A phenylalanine, flanked by basic and aromatic neighbours on a helix, is the landmark of this site. It belongs to the target, a MerR family transcriptional regulator from the Terrabacteria group.

Target sequence: MRIGQLAAASGVTTKAIRFYEKAGVLPAPARQASGYRQYDHGAIERLAFVRAAQAAGLTLRQITDVVSARENSGPPCQHVVDLLEQHAGSLERRIAELTALLAQVRRLGHRATTLDPAQCHPSQVCHVIPPSDVGTPSS

The starting design is an 82-residue minibinder: RRRRRRSEQEEIMEELWDLMLEAVIALGDPELDRKLERFLQQDNGDDDDDDFNDPRFFQKLMEILEFFLERRRRRRRRRRRR

Predicted structure:
């Protein structure tokens, strides 16, 4: 089923479904040749489990651990705990970097709202901030 | 509208979502998780795929995450000082 059908069947918004998928508590769906996500009926059961676990006070981290243990089987090793802590540290660094990028995007987004949002290509903004001479393209 | 025109913005938004969600998971903060869940489960009425590509929607989530990151930074700074 498509994500909209899953949302209707589970009572979970499509945004929440995408969030749970990215968080790892919902398995990555199969992709169709068109690239859109296809979910099976097991996704409905998984979402019900996730919602019940969150209502019981489990964090997303704890739910992710439970889901991984059910699928993988092996007992969690000290190495997995260490890797998760290192991963968290790496993510904090990425978040700091992304926060700085987001601050720049907010400034660019604010300018783009006053200018022409269709002309701002984020892929071309790697080291280029809109120069003052780029008001409108010549036409 | 049936082709790749949305793919660049979609790609950037997906990367931002991935990074944000990895951070949320790594923090393991139940208050953060509850705030995000409540925000994601709000009745949007217009719950399209376009919300996933809406930078304002992402900014709102980042404001929530940034609050917890700022708290963590200030706690680290305090520990270092004395």
């Amino acid at each position: 089923m498509r994500i909209g059908q899953l949302a209707a069947a589970s009572g979970v918004t499509t945004k929440a479904i995408r969030f749970y998928e990215k968080a790892g508590v919902l398995p990555a769906p199969a992709r169709q040749a068109s690239g859109y996500r296809q979910y099976d009926h097991g996704a409905i059961e998984r979402l019900a489990f996730v919602r019940a676990a969150q209502a019981a006070g489990l964090t997303l981290r704890q739910i992710t651990d439970v889901v991984s243990a059910r699928e993988n089987s092996g007992p969690p090793c000290q190495h997995v705990v260490d890797l998760l802590e290192q991963h968290a540290g790496s993510l904090e660094r990425r978040i700091a970097e992304l926060t700085a990028l987001l601050a720049q995007v907010r400034r660019l987004g604010h300018r783009a709202t006053t200018l022409d949002p269709a002309q701002c290509h984020p892929s071309q903004v790697c080291h280029v901030i809109p120069p003052s001479d780029v008001g409108t393209p010549s036409s | 509208r049936r082709r790749r025109r949305r793919s660049e913005q979609e790609e950037i938004m997906e990367e931002l979502w991935d990074l944000m969600l990895e951070a949320v998971i790594a923090l393991g903060d139940p208050e953060l998780d509850r705030k995000l869940e409540r925000f994601l489960q709000q009745d949007n009425g217009d719950d399209d795929d376009d919300d996933f590509n809406d930078p304002r929607f992402f900014q709102k989530l980042m404001e929530i995450l940034e609050f917890f990151l700022e708290r963590r930074r200030r706690r680290r700074r305090r520990r270092r000082r004395r």

All structures and binding outcomes here come from computation, and none has been measured in an experiment.

The landmark is the target's F19, with K15, R18, Y20 and K22 nearby. Target loops around T13 and L60 also form part of the site. Each variant is made from the running best and compared with it, and changes are always to the binder. The starting design, which the prediction cannot place reliably on the target, is the first running best.

## Variant 1: positions 17, 42 and 47

What happens to binding if we go with W17→R/Q42→E/D47→Y? It is predicted to weaken. The binder trades a large aromatic ring in helix 1 for a positive charge, while one loop position gains an acid and another loses one. Neither design docks convincingly, so no contact explains the drop. The starting design stays.

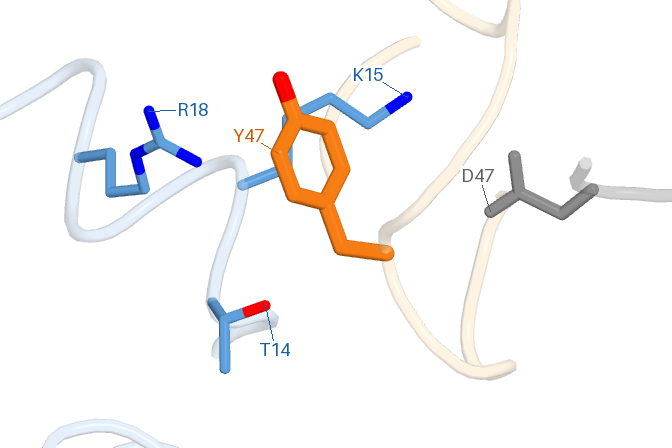
D47→Y beside target T14, K15 and R18, with the old binder laid onto the new pose; in close-ups the old side chain is gray, the new one orange and target residues blue. Throughout, dashed lines are the polar contacts of just the one model drawn; only those that persist from model to model count as bonds in the text.

## Variant 2: positions 16 and 69

Is L16→M/L69→E a gain-of-affinity pair? No, it reduces predicted affinity. Methionine keeps the helix 1 position hydrophobic, whereas glutamate puts a charge in place of a helix 4 leucine. That could disturb the binder's own packing, but the pose remains uncertain and the two effects cannot be separated.

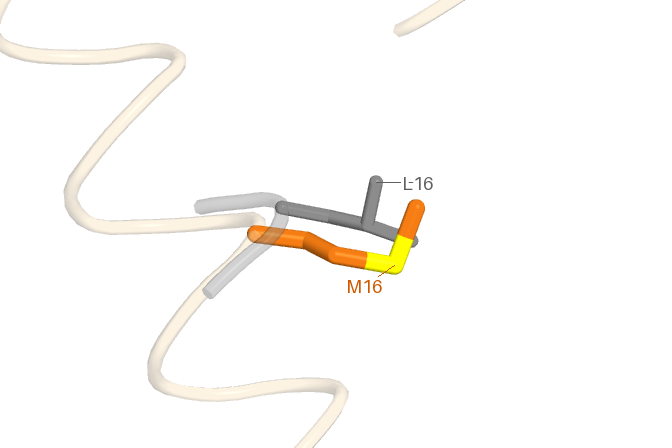
L16→M, with no target residue close enough to be drawn.

## Variant 3: position 33

Does D33→V enhance affinity, reduce it or leave it alone? It reduces it, according to the prediction. Valine removes a charge and a hydrogen-bond acceptor from helix 2, and its branched side chain is less at home in a helix than most. With no trustworthy pose, these are only possible causes. The binder keeps D33.

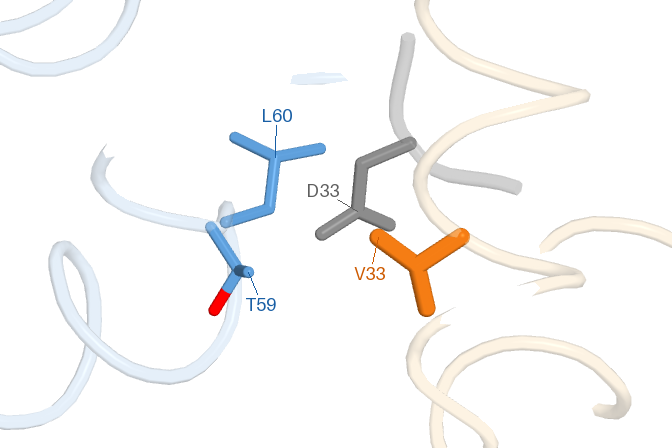
D33→V near target T59 and L60.

## Variant 4: positions 21, 24 and 37

How does binding respond to L21→F/V24→T/E37→D? Modelled binding gets weaker. Helix 1 receives a bulkier ring and a polar hydroxyl, and the acid in helix 2 becomes one carbon shorter. Both aspartate and threonine are modest helix formers, but the binder has no settled position from which to judge any of the three changes.

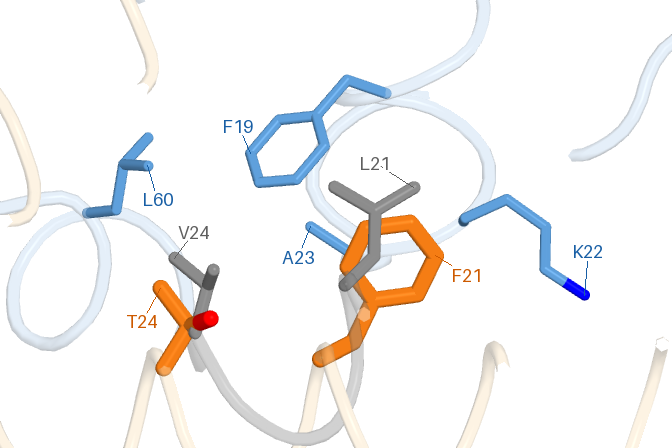
L21→F and V24→T with target F19, K22, A23 and L60.

## Variant 5: position 22

Is E22→V a gain-of-affinity substitution? No, predicted affinity is about the same. Replacing this helix 1 acid with a small hydrophobic group is a substantial chemical change, yet it leaves the docking as uncertain as before. It is not carried forward.

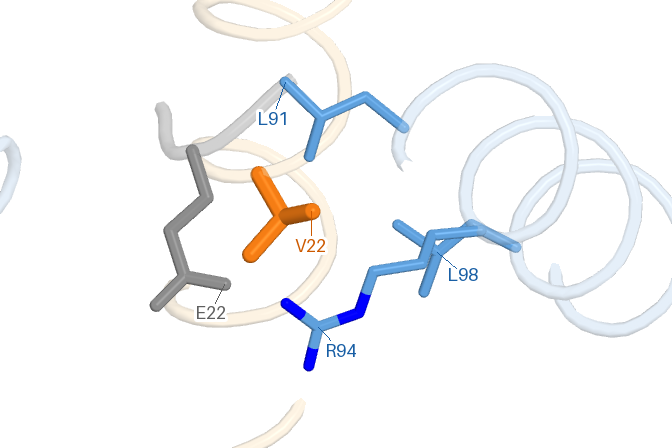
E22→V with target L91, R94 and L98.

## Variant 6: positions 37 and 57

How should we categorise E37→R/F57→Y? It is computed to be affinity-reducing. The charge at helix 2 position 37 is reversed, and a helix 4 ring gains a hydroxyl. An extra positive charge may be unwelcome near a site rich in lysine and arginine, though there are no dependable contacts to test that idea.

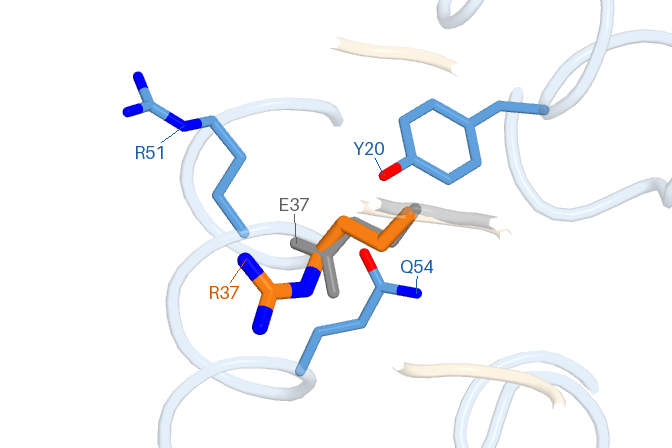
E37→R with target Y20, R51 and Q54.

## Variant 7: positions 21, 57 and 58

What happens to binding with L21→Q/F57→D/F58→I? The prediction has it weakening. A helix 1 leucine becomes polar, and two adjacent rings in helix 4 give way to an acid and a smaller hydrophobic group. Losing so much nonpolar surface could harm either the fold or an interface, and the unresolved pose cannot tell us which.

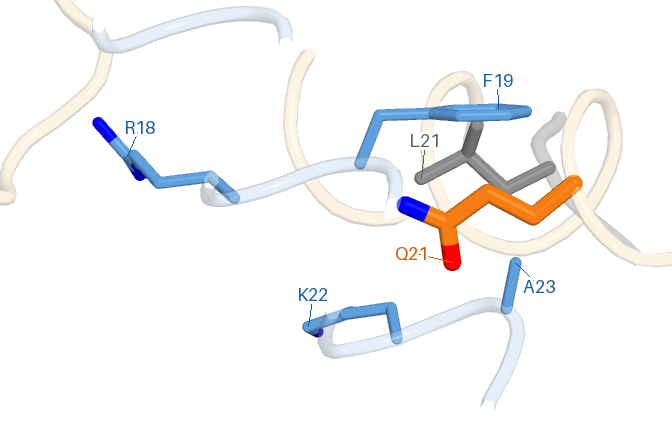
L21→Q with target R18, F19, K22 and A23.

## Variant 8: position 63

Does E63→K gain affinity? No, computed affinity hardly moves. Glutamate and lysine are both long, soluble and comfortable in a helix, which may be why helix 4 tolerates the charge reversal. The binder still finds no definite place on the target, and E63 stays.

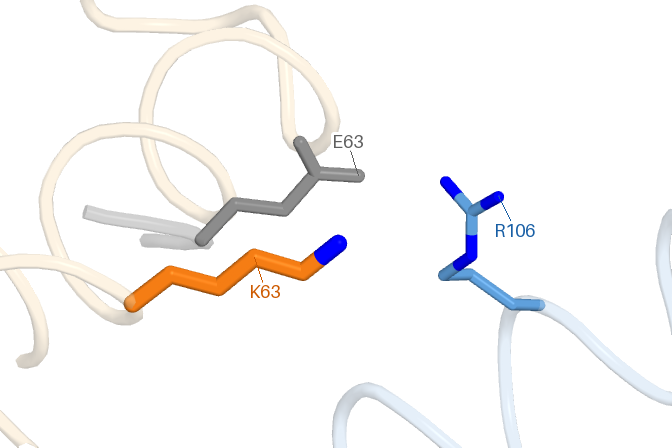
E63→K with target R106.

## Variant 9: positions 26, 47 and 49

Is A26→R/D47→F/D49→L enhancing, reducing or neutral for affinity? It is predicted to be reducing. Helix 1 gains an arginine, and two aspartates, in a loop and in helix 3, turn hydrophobic. All three changes make the binder less negative, which might suit the basic site poorly, but no reliable contact supports that inference.

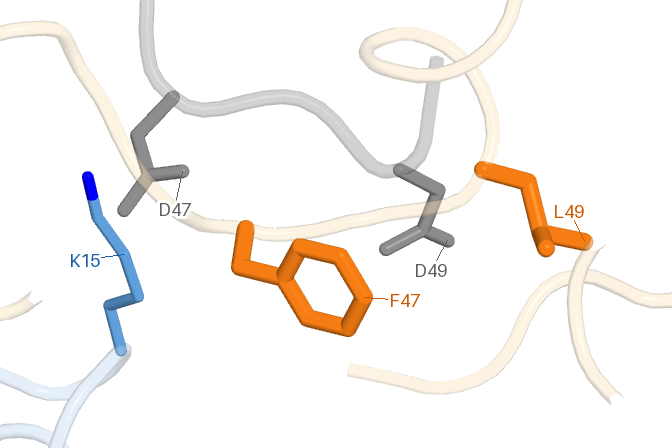
D47→F and D49→L near target K15, with the old binder laid onto the new pose.

## Variant 10: position 69

What does L69→M do to binding? Very little, as modelled. Methionine is a flexible stand-in for leucine and preserves the hydrophobic character of this helix 4 position. That makes it gentler than the glutamate of variant 2, although that change had a partner. The docking stays unresolved and L69 is retained.

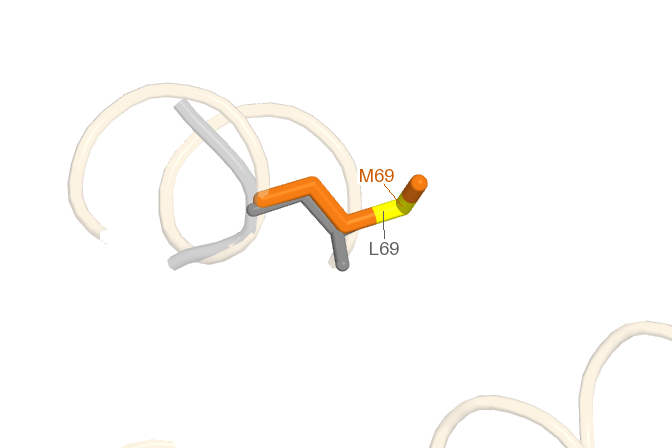
L69→M, with no target residue within drawing range.

## Variant 11: positions 66 and 72

Is E66→R/R72→Y a route to higher affinity? No, predicted affinity falls. Both changes lie in helix 4, where one reverses a charge and the other replaces a charge with an aromatic ring. Neither design has a credible pose, so the cause is unexplained.

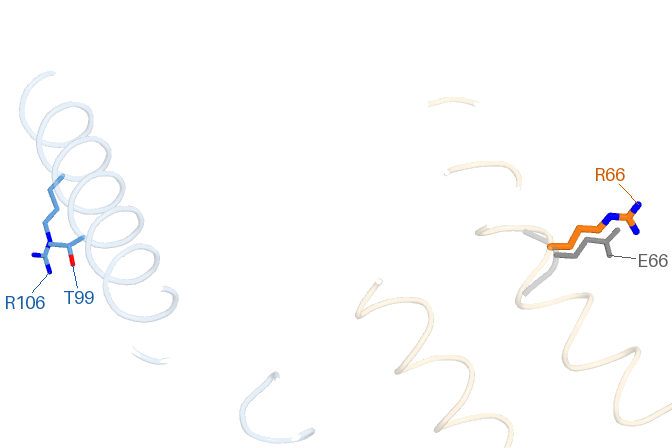
E66→R with target T99 and R106.

## Variant 12: position 36

Which category fits L36→H? In the computation it is affinity-reducing. Histidine puts a polar ring where helix 2 had a leucine, plausibly a poorer fit among hydrophobic neighbours. There is no firm interface before or after to confirm this. The starting design is still the running best.

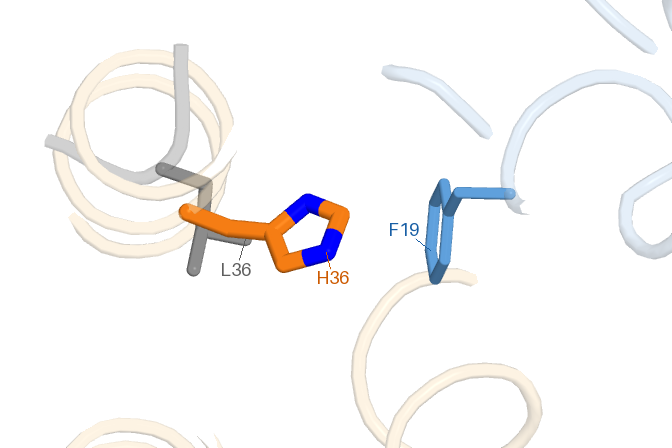
L36→H near target F19.

## Variant 13: positions 25 and 30

What happens to binding if we go with I25→L/P30→A? It is predicted to improve, and the binder now takes up a defined pose. In helix 1, L25 rests against the target's L60, a natural pairing of two hydrophobic side chains. In helix 2, A30 only grazes the target's G57 and T59.

Leucine branches farther from the backbone than isoleucine and may reach L60 more easily. Alanine restores a backbone NH and the flexibility that proline lacks, which may let helix 2 settle differently. Either could be responsible, and both are carried forward in the new running best.

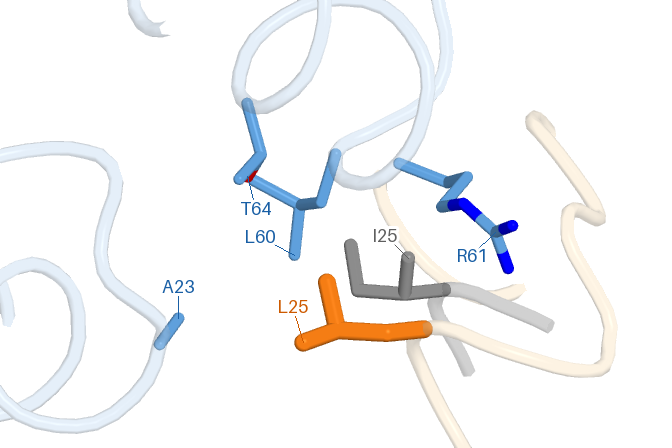
I25→L with target A23, L60, R61 and T64.

## Variant 14: positions 20, 41 and 52

Is M20→I/Q41→Y/F52→E a gain-of-affinity combination? No, predicted affinity drops sharply and the defined pose disappears. In the running best, Q41 of helix 2 hydrogen-bonds to the backbone of the target's G11 and T13, makes a further hydrogen bond to T13 and touches V12. Tyrosine is bulkier and cannot reproduce an amide's arrangement of donor and acceptor.

F52 of helix 3 lies against the target's K15, R18, F19 and K22. Glutamate might seem to suit those charges, but it gives up a broad ring that can cover their long carbon chains. M20 in helix 1 has no lasting target contact. Positions 41 and 52 are therefore the likelier causes, though neither is tested alone.

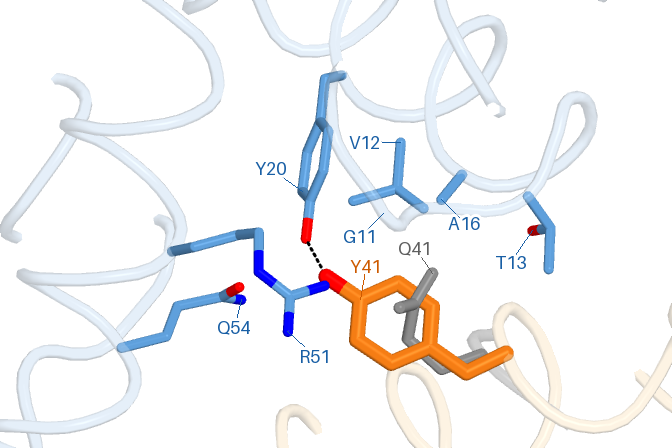
Q41→Y with target G11, V12, T13, A16, Y20, R51 and Q54.

## Variant 15: positions 25, 40 and 44

Does L25→E/L40→P/N44→D raise affinity, lower it or leave it unchanged? It lowers it greatly in the prediction, and the docking becomes uncertain again. Glutamate places a charge where L25 meets the target's hydrophobic L60. L40 in helix 2 nestles against the target's K15, A16 and F19, and its backbone hydrogen-bonds to T13. Proline would shrink that contact and probably distort the helix. The loop residue N44 only brushes the target's K15, so the two lost leucines seem the more probable explanation.

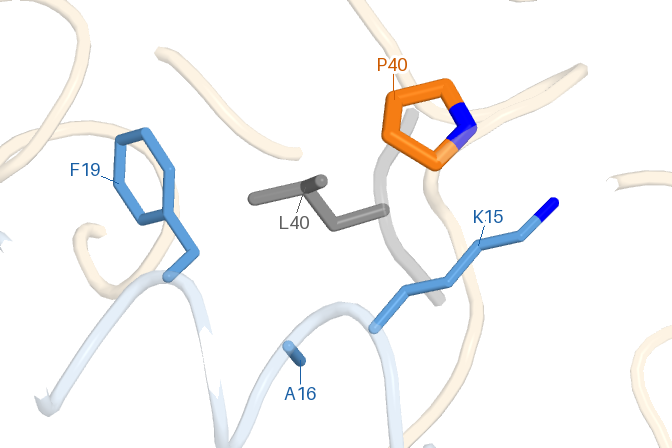
L40→P with target K15, A16 and F19, the variant laid onto the earlier design's pose.

## Variant 16: position 40

What becomes of binding with L40→I? It is expected to weaken, and the pose again loses definition. Isoleucine has the same atoms as leucine but branches right next to the backbone. It may fit less well against the target's K15, A16 and F19, or disturb the backbone hydrogen bond to T13. Because this change comes alone, it suggests that shape matters here as well as hydrophobicity. L40 stays.

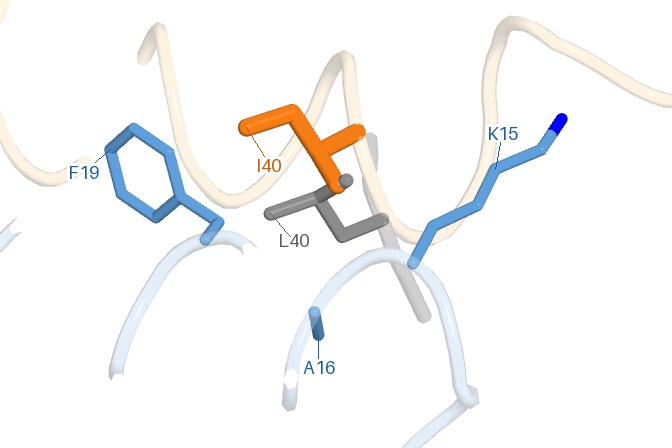
L40→I with target K15, A16 and F19.

## Variant 17: positions 22 and 50

Does E22→Q/D50→K bring a gain in affinity? No, modelled affinity is roughly unchanged, although the pose shifts. One acid is neutralised in helix 1 and another is replaced by a base in helix 3. Neither position holds a consistent target contact before or after, which fits the indifference to E22→V in variant 5. The pair is not kept.

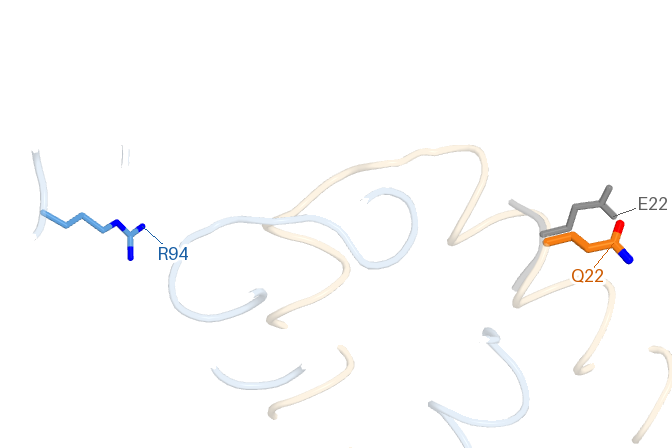
E22→Q with target R94.

## Variant 18: position 37

How should we classify E37→I? It is predicted to be strongly affinity-enhancing. The helix 2 glutamate only skims the target's Y20 and Q54, whereas isoleucine packs against both F19 and Y20. The binder repositions, and its R34 comes into contact with the target's Q54.

The likely reason is that two aromatic rings offer a nonpolar surface, which isoleucine can cover without the cost of stripping water from a charge. The weaker variants carrying aspartate or arginine here agree with this, though both include other changes. I37 joins the running best.

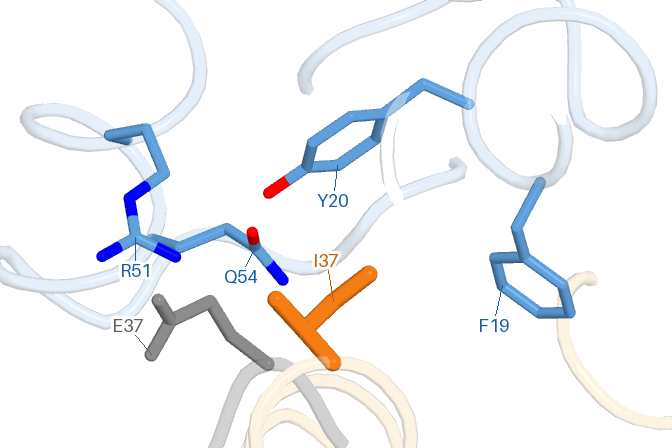
E37→I with target F19, Y20, R51 and Q54.

## Variant 19: positions 1, 21 and 72

What happens to binding if we go with R1→N/L21→I/R72→Y? Predicted binding improves. In helix 1, I21 touches the same target residues as L21 did: F19, K22 and A23. Position 1 at the chain's start and position 72 in helix 4 make no persistent target contact in either design. The pose shifts, and the binder's D43 loses its packing and salt bridge with the target's K15.

These contacts do not explain the gain. Isoleucine may fit a little better, or removing two arginines may ease repulsion from the basic site, though R72→Y also appears in the weaker variant 11. All three changes are kept.

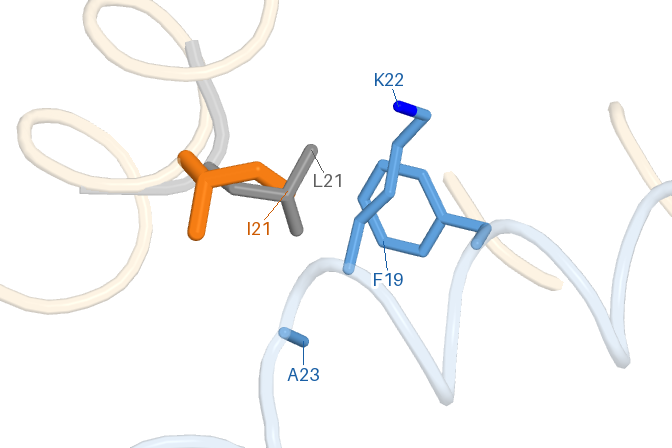
L21→I with target F19, K22 and A23, the old binder laid onto the new pose.

## What the target favors

The overall best design carries R1→N/L21→I/I25→L/P30→A/E37→I/R72→Y. It is predicted to bind far better than the starting design, with a confidently modelled interface.

Final sequence: NRRRRRSEQEEIMEELWDLMIEAVLALGDAELDRKLIRFLQQDNGDDDDDDFNDPRFFQKLMEILEFFLERYRRRRRRRRRR

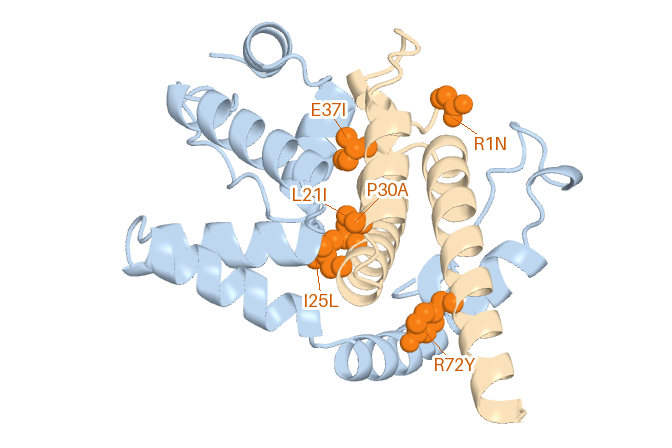
The whole final complex, with the target pale blue, the binder pale orange and the side chains that differ from the start as orange spheres.

The predictions favor a hydrophobic surround for the target's F19, supplied by the binder's W17, I21, I37, L40 and L61. The clearest evidence is for isoleucine at 37, which also reaches the target's Y20, and for leucine at 40. The binder's L25 extends the packing to the target's L60 and R61.

Around this patch, the modelled interface uses polar side chains to hold the target's loops. The binder's Q41 hydrogen-bonds to G11 and T13, and its D33 to the backbone of L60. The target's K15 takes both a salt bridge from the binder's D51 and packing from F52 and F57, with F52 also covering the target's R18 and K22.

The predictions argue against charge at binder position 37, isoleucine at 40, valine at 33 and histidine at 36. Less certainly, because the changes come in groups, they discourage acids at 25 and 52, proline at 40 and tyrosine at 41. Positions 22, 50 and 63 appear tolerant, so the predictions favor concentrating on well-shaped hydrophobic side chains around the target's F19 and Y20 while preserving the hydrogen bonds on either side.